# Minibinder mutations against a Haloferax pterin cluster protein

The binder covers a surface of strands and loops on a pterin cluster protein from unclassified Haloferax, where hydrophobic side chains lie among polar groups and arginines. All structures and effects on binding described here are computed, not measured.

Target sequence: MTTTVEVNLTGHVRSAAGTHQVEFTFAGETLRAFLDAFFEAYDVRDLVIAEREADATTRGWARVEQPPGTWRKNPEGEQTRPYARVLVNGVFNENLDGFDTLLEDGDRVALMKPFLYCV

Starting 65-residue minibinder: SYENLSDEDVEMIVRILKDIMEYRQHSERIRRRLEEFIRLIKERKITPEEVDREFEELMRALYNQ

Folding the sequences together gives this model.
Amino acid sequence: MTTTVEVNLTGHVRSAAGTHQVEFTFAGETLRAFLDAFFEAYDVRDLVIAEREADATTRGWARVEQPPGTWRKNPEGEQTRPYARVLVNGVFNENLDGFDTLLEDGDRVALMKPFLYCV
Amino acid sequence: SYENLSDEDVEMIVRILKDIMEYRQHSERIRRRLEEFIRLIKERKITPEEVDREFEELMRALYNQ
């Protein structure tokens, strides 16, 4: 089973990957399977995914320490770095099923990172 | 360092913001904020730093819908 999604890249992720948009086909149907395959093809994992929770956006939300509503906390290793976002069709994956979110052909996955760093 | 948004940056940011706007119902306040953000980006009346700041604030606002 393969799934084909449109990948939209901004900021430093776009710069490092060398493209703003790519149609990407991967084996499986989950966001996890997509990300594993995508990061094999485009070496940008370290810009988007925090390896340790201490470096993750859920710990680094500068203005919001605990999201309200249906927001879920992803497990360590499946969390984004500060200011990085992974959206599926305009929705935070944390408002879906995290990396278990099911993808369909034609879905849009955004890997977002700021244009400027605070220095 | 500071850079102006490229045409490709504008296209991609607008595409993502439109996806956000199209896939669920938003409050009138949030919808107007999204539309204004898109307009400023398309008209190049916003710097990359302002884009980053507004985007982060908007993402936080979207959590609570």
């Amino acid at each position: 089973m393969t799934t084909t999604v449109e990948v939209n890249l901004t900021g430093h992720v776009r710069s490092a990957a060398g493209t703003h948009q790519v149609e990407f086909t991967f084996a499986g149907e989950t966001l996890r399977a997509f990300l594993d395959a995508f990061f094999e093809a485009y070496d940008v994992r370290d810009l988007v995914i925090a390896e340790r929770e201490a470096d993750a956006t859920t710990r680094g939300w500068a203005r919001v320490e605990q999201p309200p509503g249906t927001w879920r906390k992803n497990p360590e290793g499946e969390q984004t770095r500060p200011y990085a976002r992974v959206l599926v069709n305009g929705v935070f994956n944390e408002n879906l099923d995290g990396f278990d979110t099911l993808l369909e052909d034609g879905d849009r996955v955004a890997l977002m990172k700021p244009f400027l760093y605070c220095v | 360092s500071y850079e102006n948004l490229s045409d490709e940056d504008v296209e991609m940011i607008v595409r993502i913001l439109k996806d956000i706007m199209e896939y669920r119902q938003h409050s009138e306040r949030i919808r107007r904020r999204l539309e204004e953000f898109i307009r400023l980006i398309k008209e190049r009346k916003i710097t990359p730093e302002e884009v980053d700041r507004e985007f982060e604030e908007l993402m936080r606002a979207l959590y609570n819908q």

Each step mutates the incumbent, the best binder so far, and is compared with it.

## Step 1: Ser6Trp + Tyr63Glu

Predicted affinity is higher, and this variant becomes the incumbent. Trp6, in a loop, loses serine's faint contact with target His20, while Glu63 on helix 3 lies against target Trp61 and Trp71 as tyrosine did. The binder shifts, bringing its Tyr2 onto target Tyr117 and hydrogen-bonding its Glu8 backbone to target His20. These gains may explain the result, but neither mutation is isolated.

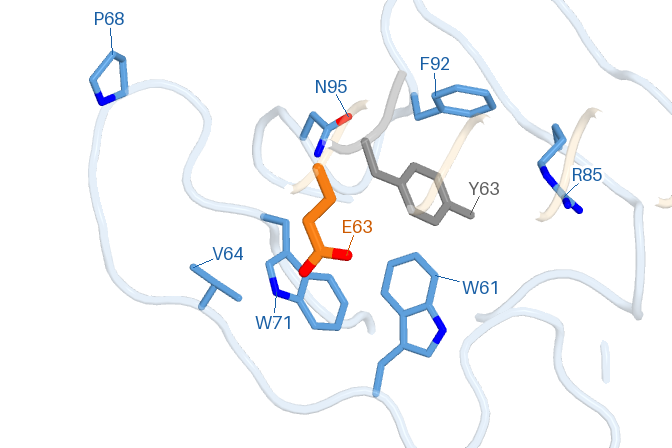
Tyr63Glu near target Trp61, Trp71 and Arg85, with the old side chain gray, the new one orange and target residues blue. These views use one predicted model apiece and draw its polar contacts as dashes; the text goes by what most predictions agree on, which may be fewer bonds.

## Step 2: Glu11Val + Met12Ser + Ile20Met + Met59Phe

This variant is expected to be a much stronger binder, and all four mutations carry forward. In a shifted pose, Val11 on helix 1 reaches target His20, and Ser12 hydrogen-bonds to target Asn8 and the His20 backbone. Met20 keeps isoleucine's contacts with target Leu87 and Gly90. On helix 3, Phe59 stays against target Arg85 and Phe92 and exchanges Trp61 for Met112. New polar bonds and aromatic packing plausibly both contribute.

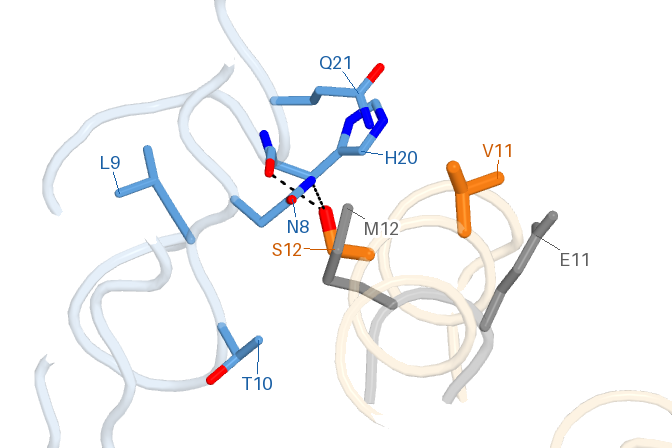
Met12Ser + Glu11Val beside target Asn8, His20 and Gln21.

## Step 3: Ser1Ala + Asp9Ser + Tyr23Phe + Arg60Ile

Predicted affinity is much lower. Ser9 loses aspartate's salt bridge to target Arg14, a likely cost, and Ile60 loses arginine's contact with target Trp61. As the binder shifts, position 23 moves from target Val91 to Asn89. Position 1 stays outside the interface.

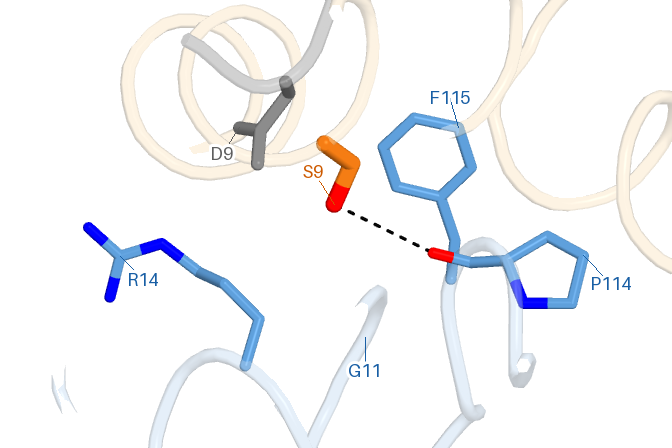
Asp9Ser near target Arg14 and Phe115.

## Step 4: Ile16Asp + Tyr23Asn + Glu56Gln + Glu63Arg

A much weaker binder is expected. The variant cannot be placed reliably, so only the old contacts offer clues. Asp16 puts a charge where isoleucine met target Ala110 and Met112, and Arg63 reverses a charge that paired with target Arg59. The replaced Tyr23 and Glu56 touched target Val91 and Tyr83, respectively.

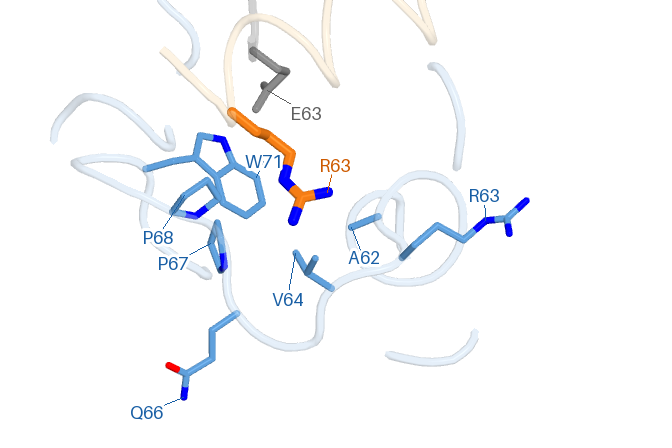
Glu63Arg with target Val64, Pro68 and Trp71.

## Step 5: Arg15Ser + Glu22Arg + Tyr23Ala + Ile41Leu

With higher predicted affinity, this variant takes over as the incumbent. Arg15 on helix 1 sat close to target Arg108, whereas Ser15 hydrogen-bonds to that arginine and to target Asn8. Relief of repulsion may help, although Arg22 brings another positive charge near the same arginine. Ala23 settles on target Gly90, and Leu41 on helix 2 is away from the interface. Binder Ser12 trades its earlier hydrogen bonds for one to the target's Leu9 backbone.

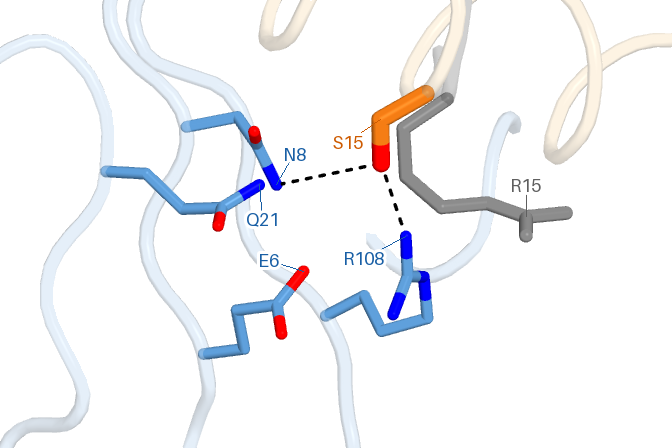
Arg15Ser beside target Glu6, Asn8 and Arg108.

## Step 6: Ser15Asp + Asp19Glu + Asp52Asn + Arg60His

These mutations lower predicted affinity sharply. Asn52 still touches target Phe115 but loses aspartate's hydrogen bonds to the Phe115 and Leu116 backbone, suggesting that this loop prefers a carboxylate. Asp15 also loses serine's hydrogen bonds. Glu19 keeps the salt bridge to target Arg108 and adds a bond to Asn8, while His60 only grazes the target.

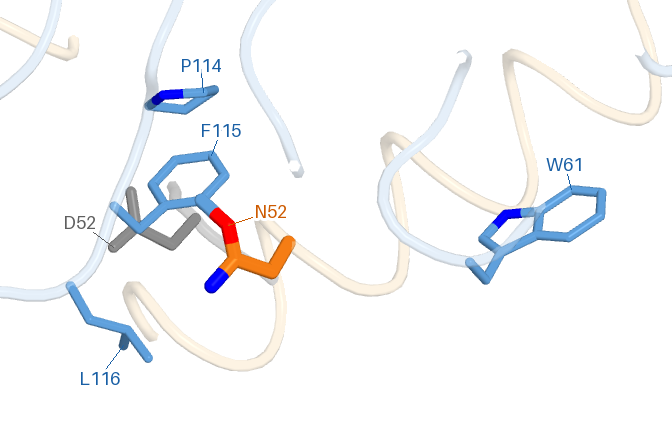
Asp52Asn at target Pro114, Phe115 and Leu116.

## Step 7: Pro48Ala + Val51Thr

Predicted affinity is essentially unchanged, so the incumbent stays. On helix 3, Ala48 rests against target Phe115 as proline did, while the more polar Thr51 keeps little of valine's contact with that ring. Binder Ser12 regains hydrogen bonds to target Asn8 and His20, perhaps compensating.

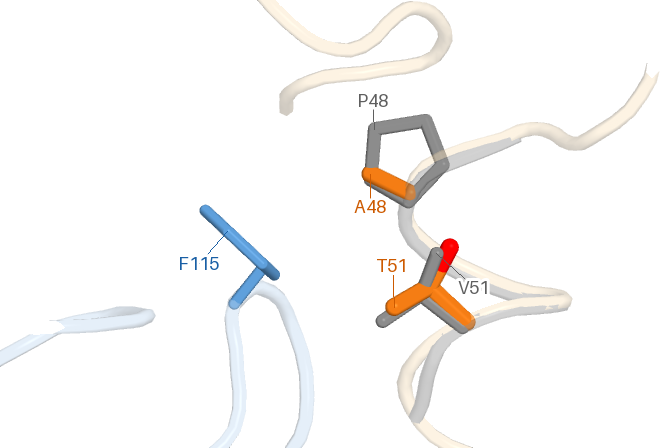
Pro48Ala + Val51Thr next to target Phe115.

## Step 8: Ser12Arg + Met20Phe + Val51Leu + Glu63Ala

The result is expected to be a far weaker binder. Ala63 cannot keep glutamate's salt bridge, which in the incumbent goes to target Arg85. Phe20 leaves target Leu87 for Phe92, and Arg12 bonds to target Asn8 instead of the Leu9 backbone. Leu51 still meets target Phe115. Added bulk on helix 1 may cause the accompanying change of pose.

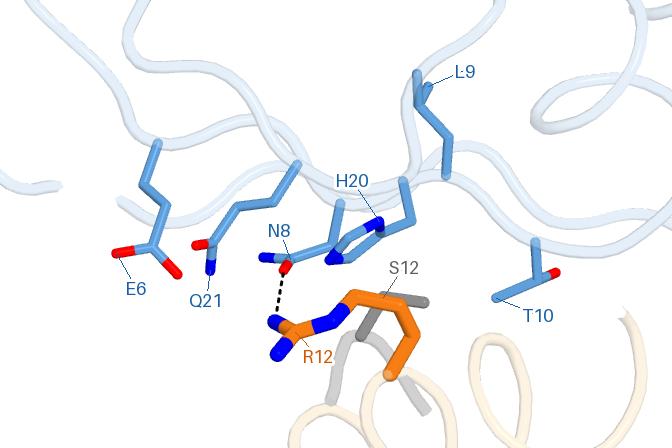
Ser12Arg among target Asn8, His20 and Gln21.

## Step 9: Val11Ile + Ser15Pro + Arg22Pro + Glu63Arg

Here predicted affinity is far lower. Pro15 forfeits serine's hydrogen bonds, and both prolines probably strain helix 1, even though Pro22 removes a positive charge near target Arg108. Arg63 loses the bridge to target Arg85 and lies against target Val64 instead. Ile11 preserves the contact with target His20.

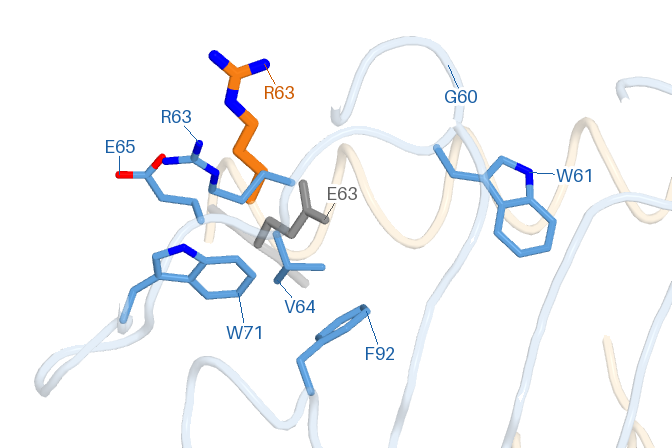
Glu63Arg near target Trp61, Val64 and Trp71.

## Step 10: Asp19Glu + Met20Tyr + Glu49Thr + Glu63Phe

Much weaker binding is predicted. Phe63 lies against target Pro68, Trp71 and Phe92, but a ring cannot supply the salt bridge to Arg85. Tyr20 abandons target Leu87 and Gly90 for Phe92, possibly because it is too bulky. Glu19 and Thr49 retain their predecessors' target partners, Arg108 and Leu116.

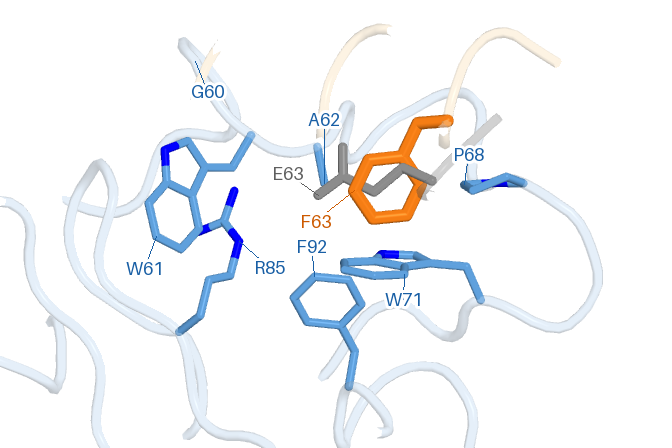
Glu63Phe among target Pro68, Trp71, Arg85 and Phe92.

## Step 11: Glu28Ser + Phe37Leu + Glu49Met + Val51Thr

Predicted affinity falls steeply. Met49 and Thr51 lose the contacts with target Leu116 and Phe115, respectively. Because Val51Thr is tolerated in step 7, it is unlikely to be the sole cause. Positions 28 and 37 on helix 2 have no steady target partner before or after, though they might affect the binder's fold.

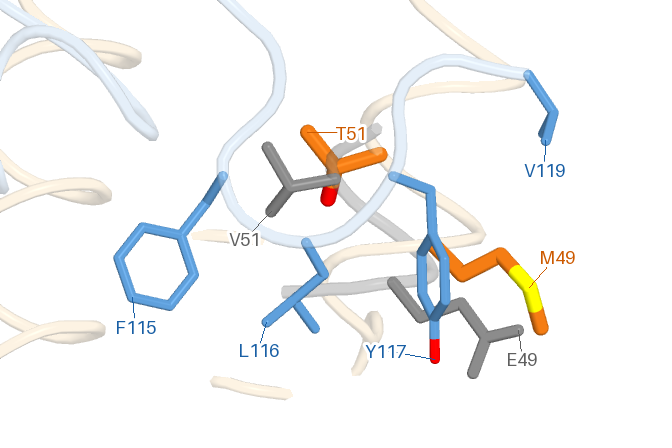
Glu49Met + Val51Thr near target Phe115 and Leu116.

## Step 12: Asp9Ser + Val11Ile + Ile13Lys + Glu63Gln

This combination is expected to bind far more weakly. Ser9 and Gln63 remove the salt bridges to target Arg14 and Arg85. Charged Lys13 gives up isoleucine's packing against target Phe115 and only brushes Thr10. The binder shifts, with Ile11 still on target His20. Any of these losses could contribute.

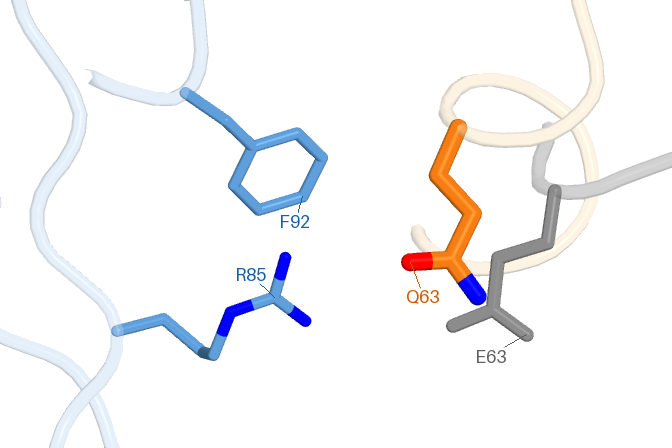
Glu63Gln near target Arg85 and Phe92, with the old binder superimposed on the new pose.

## Step 13: Asp9Glu + Ile16Val + Asp19Leu + Asp52Val

Affinity is predicted to be much lower, and no dependable binding arrangement emerges. Nonpolar Leu19 and Val52 cannot reproduce the aspartates' bonds to target Arg108 and the Phe115 and Leu116 backbone, a likely cause. Glu9 lengthens the partner of target Arg14, and Val16 shortens the side chain that covered target Ala110 and Met112.

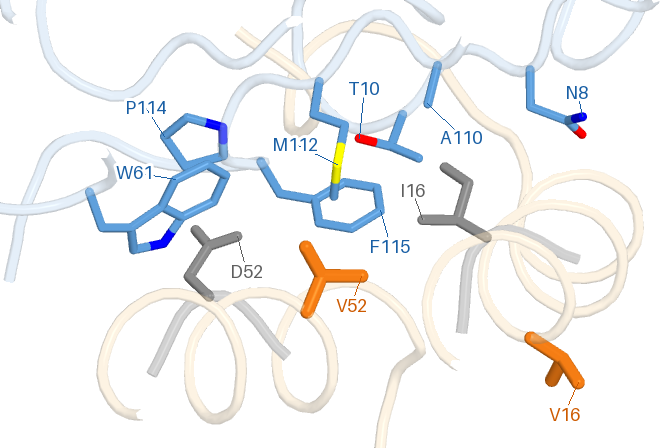
Asp52Val + Ile16Val overlaid on the earlier pose, near target Ala110, Met112 and Phe115.

## Step 14: Ile13Tyr + Met20Asp + Pro48Leu + Leu62Phe

The prediction is a far weaker binder, whose placement is uncertain. Asp20 would put a charge against hydrophobic target Leu87. Tyr13 and Leu48 may crowd target Phe115, which the smaller originals touched, and Phe62 enlarges a residue that only skimmed target Phe92.

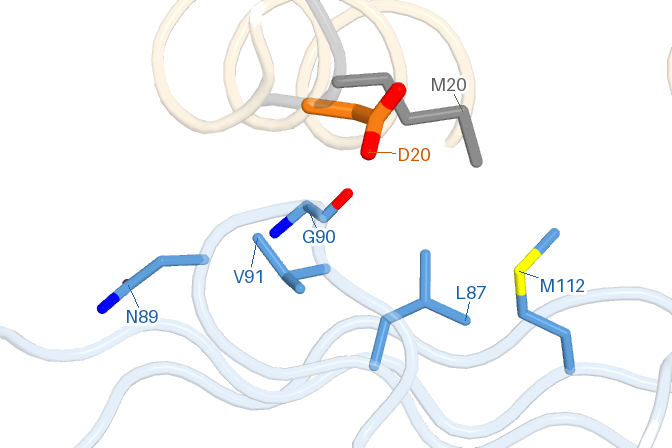
Met20Asp overlaid on the earlier pose, beside target Leu87 and Gly90.

## Step 15: Tyr2Leu + Glu49Asn + Asp52Phe + Glu56Leu

A large drop in predicted affinity follows. In a shifted pose, Phe52 meets target Met112 and Pro114 but lacks aspartate's bonds to the loop backbone. Asn49 bonds to the target's Phe115 backbone, apparently without making up the loss. Leu56 loses the contact with target Trp61, and Leu2 loses tyrosine's faint touch on the loop.

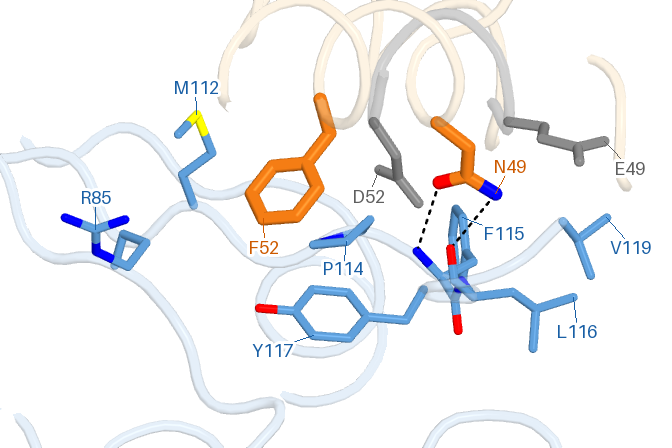
Asp52Phe + Glu49Asn near target Met112, Pro114 and Phe115, with the old binder superimposed on the new pose.

## Step 16: Glu8Gly + Met20Arg + Pro48Tyr + Arg60Tyr

Predicted affinity is far below the incumbent's. Arg20 hydrogen-bonds to the target's Gly90 backbone but leaves Leu87. Gly8 nearly loses contact with target His20 and may loosen helix 1. These costs seem to outweigh new contacts from Tyr48 to target Leu116 and from Tyr60 to target Pro68.

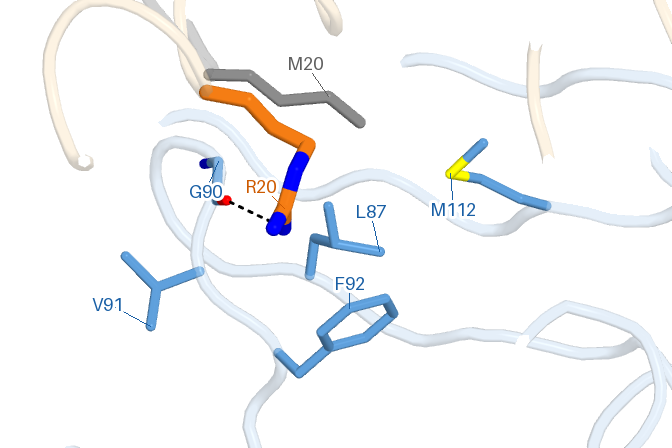
Met20Arg near target Leu87, Gly90 and Phe92.

## The resulting design and what the target wants

The best design is the incumbent from step 5, which carries the mutations of steps 1, 2 and 5. Its interface is confidently modelled, and its predicted affinity is much higher than the starting design's.

Final sequence: SYENLWDEDVVSIVSILKDMMRARQHSERIRRRLEEFIRLLKERKITPEEVDREFEELFRALENQ

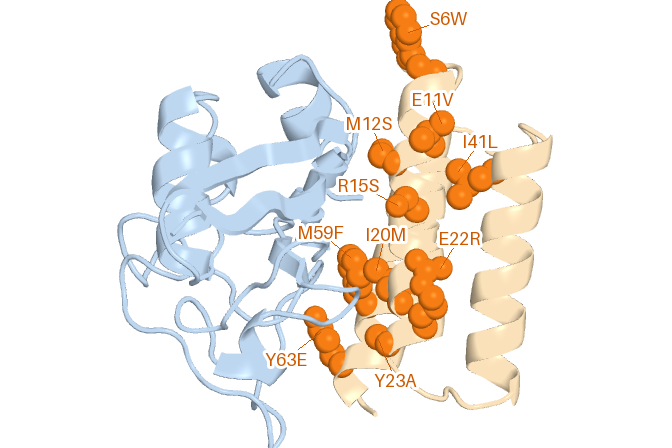
The final complex, with the target pale blue, the binder pale orange and side chains changed from the start as orange spheres.

Since mutations come in groups, preferences at single positions are inferences. The predictions favor acidic binder residues opposite target arginines: Asp9 with Arg14, Asp19 with Arg108, and Glu63 with Arg85. They also favor binder Asp52 against the backbone of target Phe115 and Leu116.

Between these anchors they favor hydrophobic side chains: Ile13 on target Phe115, Ile16 on target Ala110 and Met112, Met20 on target Leu87, and Phe55 and Phe59 on target Met112. Small polar residues at binder positions 12 and 15 appear to suit the surface around target Asn8.

The predictions argue against removing the acidic anchors, charging binder positions 13, 16 or 20, placing an aromatic ring at 20, or putting proline into helix 1.